Tuning a minibinder against a squalene cyclase C-terminal domain-containing protein

A surface of leucines and aromatic rings poses a chemical problem: a binder must shield those oily groups from water while satisfying the polar atoms scattered among them. Such a site, formed by helices and loops, was the subject here, on a squalene cyclase C-terminal domain-containing protein from Eubacteriales. All structures and binding outcomes described are computational predictions, and none comes from an assay.

Target sequence: MFYHVALLQGVLNSATEKLLLDYYISRAEGIYYVYYKCLGKLPETFASKETSHYLAAVEALADYQQAREKLSFVANWLISNKNECGSWDLGTSVKDGVYFPLADSWRRKELRISDCTERISNLLQKIT

Starting binder, 83 residues: GREEVKESLKEMVKEMLEEFLEDPDAKFALLLAEALIEAGYSERVVKEFVEIAKDPEKYREKFKDKTIEEIKEYYRSRIRELQ

Backbone model:
């Protein structure tokens, strides 16, 4: 549940935090309101709407102290999908009103790439 | 004292989840509810936490058009009201 993930930061001891992260990463139904598939299974297509929803779920976990250890597979996947210019692009089909705040910048490719790169760079700072 | 109140709340949560205890989601909800009780959250907050865990699909429909930050702020405000 997103409620559980959002509100338990700083409440849990180390052992319970590990259980929470293991549970949400392996849960078949994902994190309600955010992503409805197992987080342990990466999206098949990086440049997709699904990836934006997936990253929202990963971002919900990223503030826990043990996230760096538990989400290294996500970090590796993100790094492997960086383009030759050192940036990221989630593609033209990504909706951002709920999962990625809407900006007029997404009408232009260079601004979309800038926003995607900022989001992914911020996430990588937390999980690497 | 406080230990007796916490144990009473833990028994309440077990009773609220009794019919779901074979469900891994309910077992995990029990673990997290006990963590909230140990952290000193009120009975009303603990009850809401458990009710959300028992019927997550009901709450999904409530928030389907809300941003992640709007949902976070809703629950923060709700906890302040109930605590």
């Amino acid at each position: 549940m997103f409620y559980h993930v959002a509100l338990l930061q700083g409440v849990l001891n180390s052992a319970t935090e590990k259980l929470l992260l293991d549970y949400y990463i392996s849960r078949a139904e994902g994190i309600y309101y955010v992503y409805y598939k197992c987080l342990g299974k990466l999206p098949e297509t990086f440049a997709s709407k699904e990836t934006s929803h997936y990253l929202a779920a990963v971002e919900a976990l990223a503030d826990y102290q043990q996230a760096r250890e538990k989400l290294s597979f996500v970090a590796n996947w993100l790094i492997s999908n960086k383009n030759e210019c050192g940036s990221w692009d989630l593609g033209t089909s990504v909706k951002d009103g709920v999962y990625f705040p809407l900006a007029d910048s997404w009408r232009r490719k260079e601004l979309r790439i800038s926003d995607c790169t900022e989001r992914i760079s911020n996430l990588l700072q937390k999980i690497t | 004292g406080r230990e007796e109140v916490k144990e009473s709340l833990k028994e309440m949560v077990k009773e609220m989840l009794e019919e779901f205890l074979e469900d891994p989601d309910a077992k995990f909800a029990l673990l997290l509810a006990e963590a909230l009780i140990e952290a000193g959250y009120s009975e009303r907050v603990v009850k809401e936490f458990v009710e959300i865990a028992k019927d997550p699909e009901k709450y999904r429909e409530k928030f389907k058009d809300k941003t992640i930050e709007e949902i976070k702020e809703y629950y923060r405000s709700r906890i302040r009201e109930l605590q």

Each round mutated the working design, the best binder so far, and was compared with it.

Round 1 introduced A53R, with a predicted effect that was neutral for binding. The binder's alanine had only grazed target H4, whereas arginine lay against it, and binder F49 gained a backbone hydrogen bond to the same histidine. These additions brought no evident advantage, and the starting sequence remained the working design.

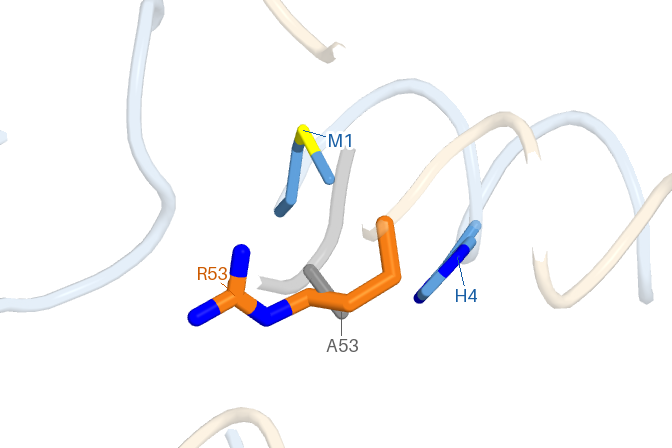
A53R beside target M1 and H4, with the old side chain gray, the new one orange and target residues blue. Each close-up shows one of several predicted models, with close polar atoms joined by dashes; the text goes by what most predictions agree on, which may be fewer bonds.

Round 2 placed L36F+Y41N+I79K in the binder, likely making it a far poorer binder than the working design. Previously, L36 had rested on target L8 and I79 on target L7, while Y41 brushed target V11. The variant could not be placed reliably on the target. A charged lysine facing leucine, or a bulky ring crowding the interface, could have been responsible.

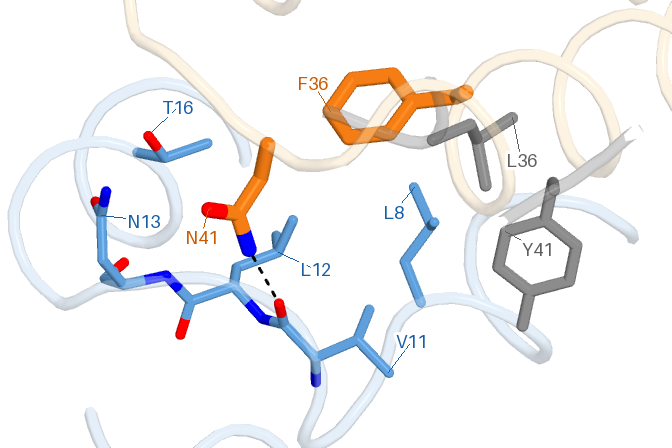
L36F+Y41N near target L8, V11, L12, N13 and T16.

With F28I+F49Y+K72V introduced in round 3, predicted affinity held steady. Binder F28 had spanned target L19, L20 and Y23, but isoleucine reached only Y23. Binder Y49 stayed on target H4 and V72 on target F2. New backbone hydrogen bonds between binder helix 4 and target Y33 may have offset the lost packing. The mutations were not kept.

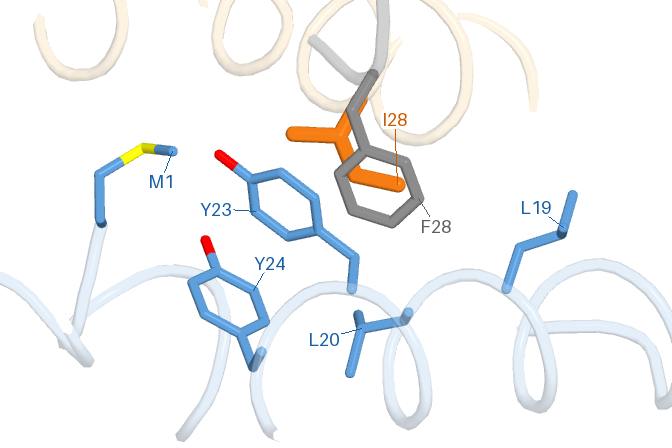
F28I with target M1, L19, L20, Y23 and Y24.

In round 4, the F28I+I52L+K72I+Y75L form was predicted to perform on a par with the working design. Binder I28 again held only target Y23. The leucines at 52 and 75 preserved their predecessors' contacts, with target Y3 and with target Y3 and L7 respectively, while position 72 shifted from target F2 to A6. Backbone hydrogen bonds to target H4 and Y33 appeared, possibly compensating, but the working design stood.

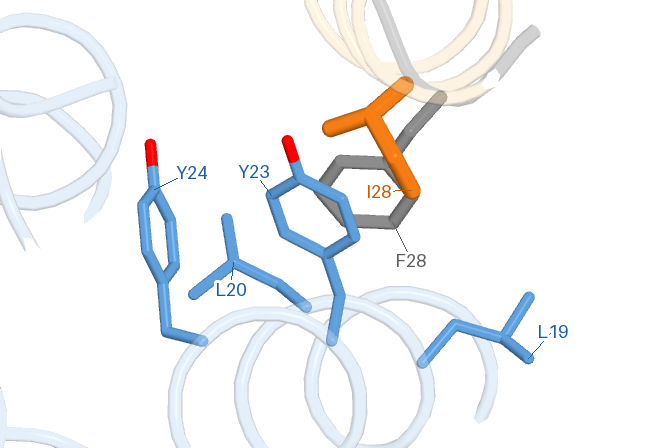
F28I facing target L19, L20, Y23 and Y24.

If K62R was made, as in round 5, the binder was expected to bind equally well. Neither side chain made lasting contact with the target, and the exchange preserved the positive charge. It was set aside.

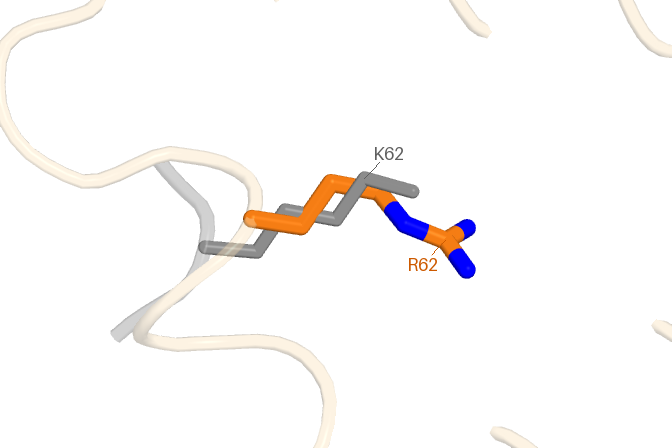
K62R, with the old binder laid onto the new pose and no target residue near enough to draw.

Round 6 tried K6S+F49L+P56L, computed to be unfavorable for binding. Binder K6 had lain away from the interface, but F49 had covered target H4, and P56 had nestled against target M1 and Y32. No dependable pose emerged. Disturbing either contact was a plausible cause, although the mutations could not be separated.

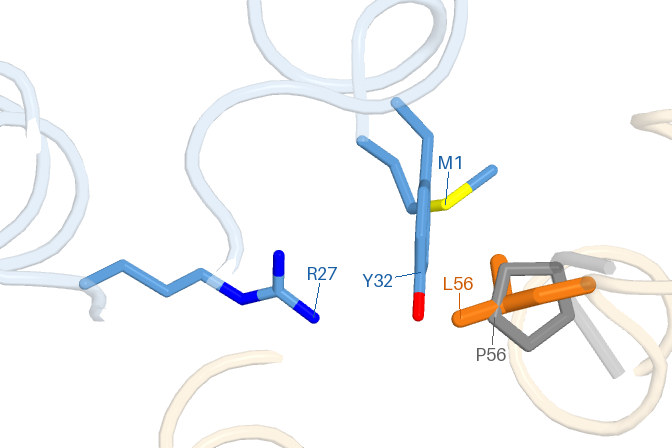
P56L, laid onto the earlier design's pose, near target M1, R27 and Y32.

Round 7 put D25I+P56Q+T67S in the binder, giving a likely poorer binder than the working design. Binder D25 had formed a hydrogen bond with target Y23 and a salt bridge with target R27, neither of which an isoleucine side chain can supply. The proline on target M1 and Y32 also went, as did a threonine skimming target G97 and V98. With the resulting pose uncertain, the lost polar pairing was only a suspect.

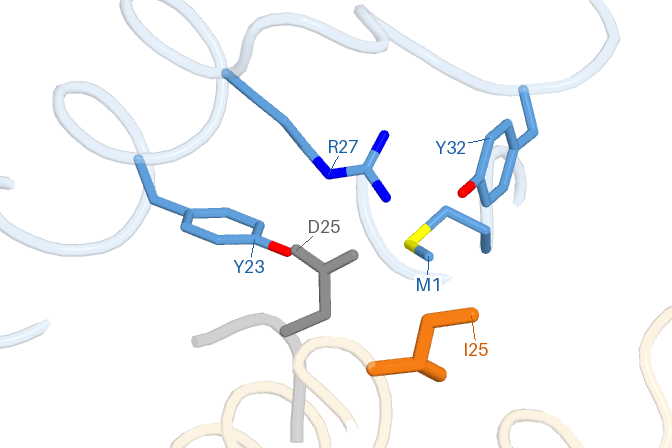
D25I among target M1, Y23, R27 and Y32.

With Y41R+P56E+F63H introduced in round 8, modelled affinity rose. Where tyrosine had barely reached target V11, binder R41 lay along it and hydrogen-bonded to its backbone, a pairing suited to arginine's long stem and polar tip. Binder position 63 traded a faint touch on target Y33 for packing on Y3, which binder Y59 also engaged. Meanwhile, E56 kept target M1 but lost Y32, and binder L32 left target L8 and L20. No single mutation could be credited, and together they entered the working design.

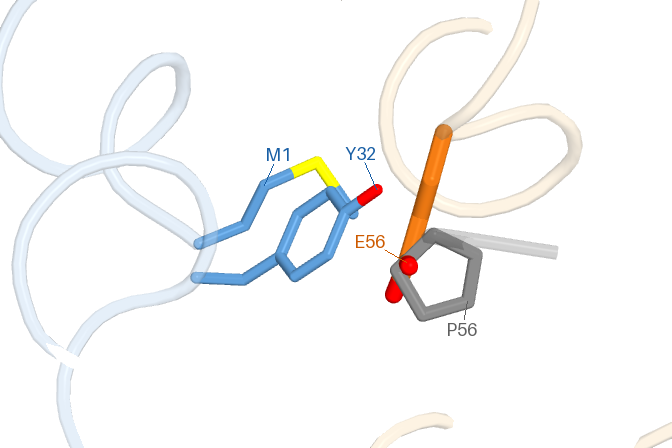
P56E next to target M1 and Y32.

The F28M form in round 9 was predicted to perform worse against the target. Methionine retained target Y23 but released L19 and L20. Binder L32 regained its leucine partners, yet R41 lost its hold on target V11. A flexible chain apparently filled this patch less well than the broad ring.

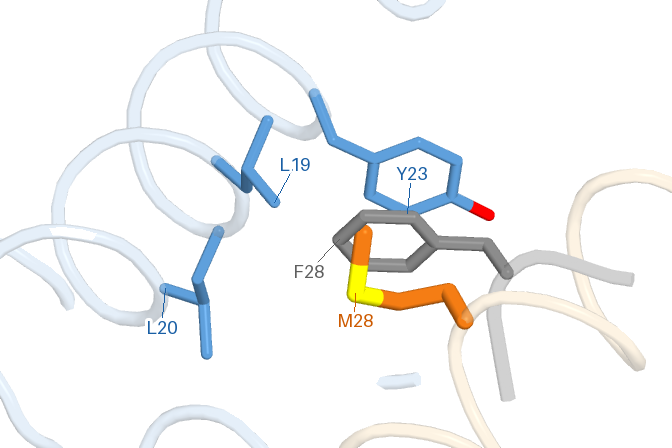
F28M opposite target L19, L20 and Y23.

Making F28A in round 10 was expected to leave the binder binding far worse. Alanine likewise touched only target Y23, and binder R41 lost its hydrogen bond to target V11. The contacts resembled those of methionine, so the larger penalty probably reflected how little hydrophobic surface a methyl group buries. Phenylalanine stayed.

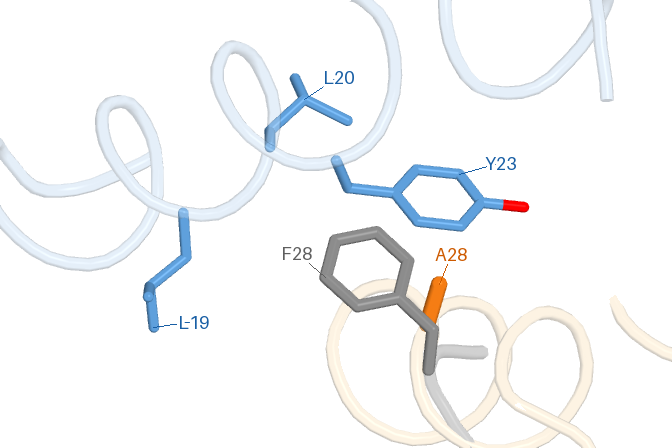
F28A alongside target L19, L20 and Y23.

Round 11 brought L31E+E56P+Y59M+K66A, predicted to be strongly favorable for binding. The restored binder proline recovered target Y32 alongside M1. Binder E31 settled against target L19, presumably through its carbon stem, where leucine had made only glancing contact. M59 took over the tyrosine's place on target Y3, and A66 remained peripheral, near target Y33 and V98. Elsewhere, binder F28 extended to target Y24, L32 regained target L8, and R60 gained a backbone hydrogen bond to target Y3. The gain belonged to the whole set, which was carried forward.

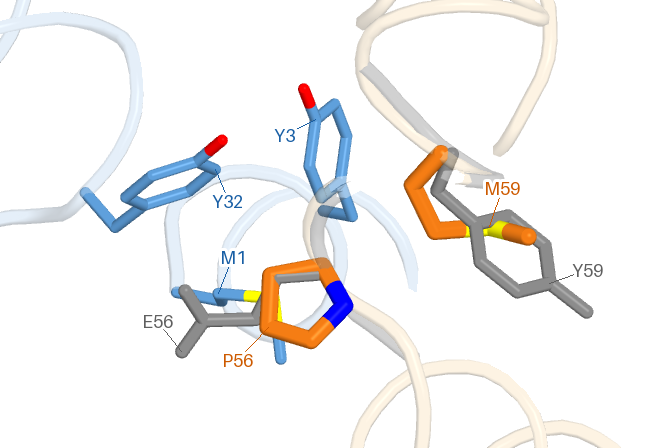
E56P+Y59M with target M1, Y3 and Y32.

In round 12, F28Y+A53G+E57L yielded what was likely a poorer binder than the working design. Binder Y28 kept target Y23 but lost L19, L20 and Y24, perhaps because its hydroxyl was awkward to bury beside leucines. G53 gained a backbone hydrogen bond to target H4, and position 57 remained marginal. Binder I52 and R60 also lost contacts with target Y3, so the cost could not be pinned on the tyrosine.

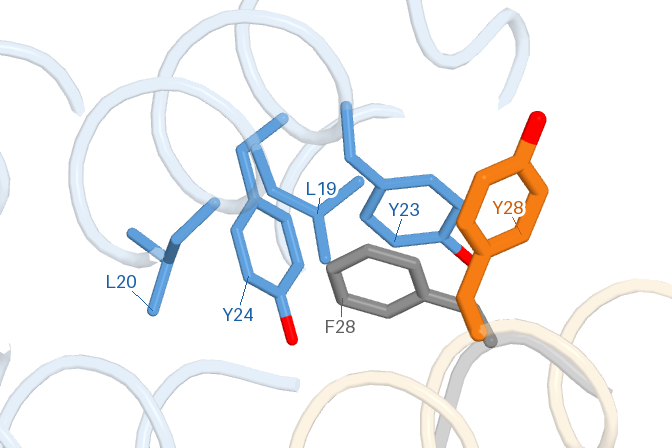
F28Y set against target L19, L20, Y23 and Y24.

With F28Y+A39P+R60W+K72E introduced in round 13, computed affinity fell sharply. Besides altering the ring at 28, this replaced binder R60, which had engaged target Y3 and Y33, and K72, which had leaned on target F2. It also put a proline, liable to distort a helix, into binder helix 2 near target N13. No credible pose remained to distinguish these explanations.

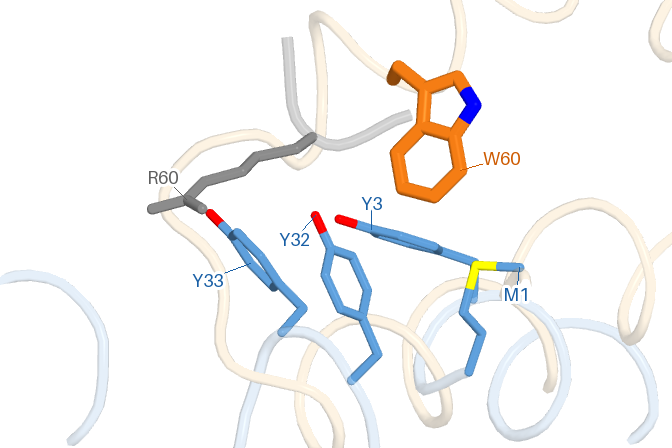
R60W, laid onto the earlier design's pose, near target M1, Y3, Y32 and Y33.

Round 14's L32A form was predicted to perform far worse than the working design. The binder's leucine had met target L8, whereas alanine made no stable contact. New polar links, from binder K72 to target D63 and binder R76 to target Q9, did not make up the difference. Since L32 had lost its contacts in round 8 despite an overall gain, its bulk may also have supported the binder's own packing.

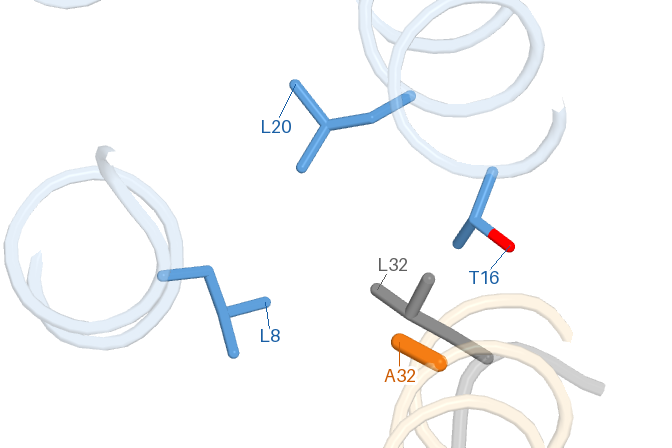
L32A across from target L8, T16 and L20.

With F28L+E31M+E48D+R76K made in round 15, the binder was expected to bind far worse. The substitutions removed the ring at 28, altered the partner of target L19, shortened the glutamate resting on target L7, and changed the arginine paired with target D63. The complex could not be modelled with confidence, so the cause was unresolved, although several of these exchanges looked conservative.

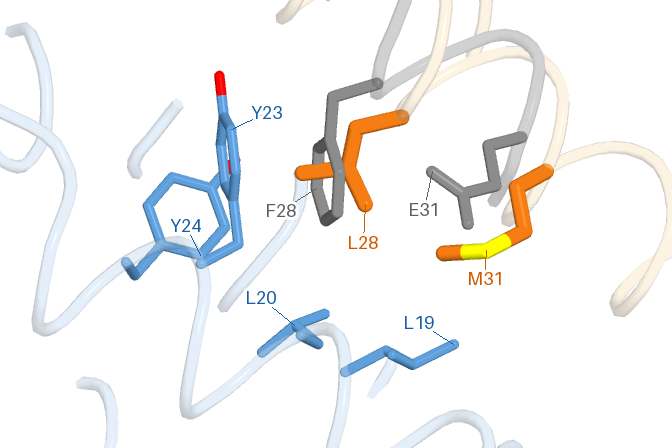
F28L+E31M near target L19, L20, Y23 and Y24.

Round 16 introduced F49V, and its predicted effect was favorable for binding. Valine preserved the phenylalanine's packing on target H4 and L8 and its backbone hydrogen bond to H4. Binder L32 moved from target L8 to L20 and R78 reached target L7, while E31 and L36 lost their contacts with target L19 and L8. The compact side chain may have let the helices settle better, though this mixed exchange did not clearly explain the gain. The mutation was kept.

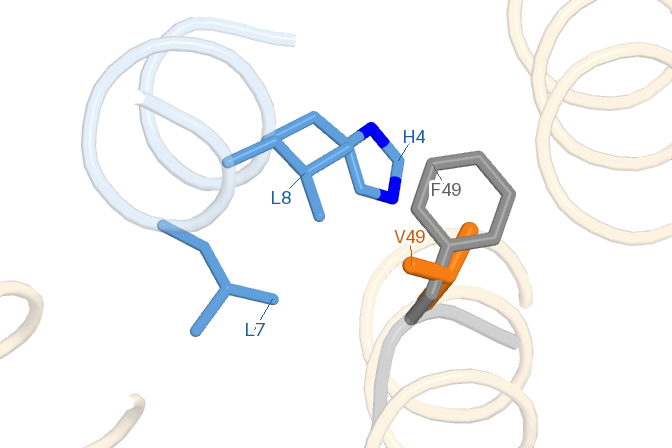
F49V beside target H4, L7 and L8.

That working design was the best overall, predicted to bind far better than the start, with a confidently modelled interface. It carried L31E+Y41R+F49V+Y59M+F63H+K66A, and had proline back at 56.

Final binder: GREEVKESLKEMVKEMLEEFLEDPDAKFALELAEALIEAGRSERVVKEVVEIAKDPEKMREKHKDATIEEIKEYYRSRIRELQ

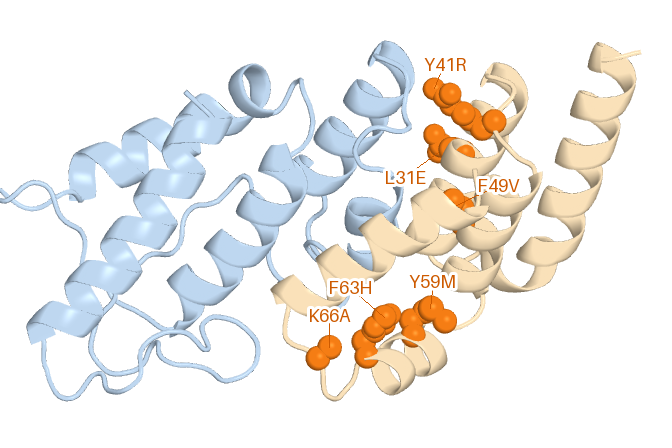
The final complex, with the target pale blue, the binder pale orange and side chains differing from the start shown as orange spheres.

For this target, the predictions favored phenylalanine at binder position 28, spread over target L19, L20, Y23 and Y24, with leucine at 32 beside it. A compact valine suited position 49, against target H4 and L8. Target F2, Y3 and L7 were covered largely by hydrophobic or aromatic binder side chains, including I52, M59, H63, I68, I71, Y75 and I79. The favored design also held binder P56 against target M1 and Y32, and made polar links from binder D25 to target Y23 and R27, R41 to the target V11 backbone, and R60 to target Y3 and Y36, although none of these was tested alone.

The predictions most clearly discouraged alanine at 28 or 32 and methionine at 28. Tyrosine or leucine at 28, a hydrophobic residue at 25 and a charge at 79 appeared only in unfavorable combinations, while isoleucine at 28 was tolerated in company with other mutations. Overall, they favored well-fitted hydrophobic side chains bordered by polar groups with specific partners.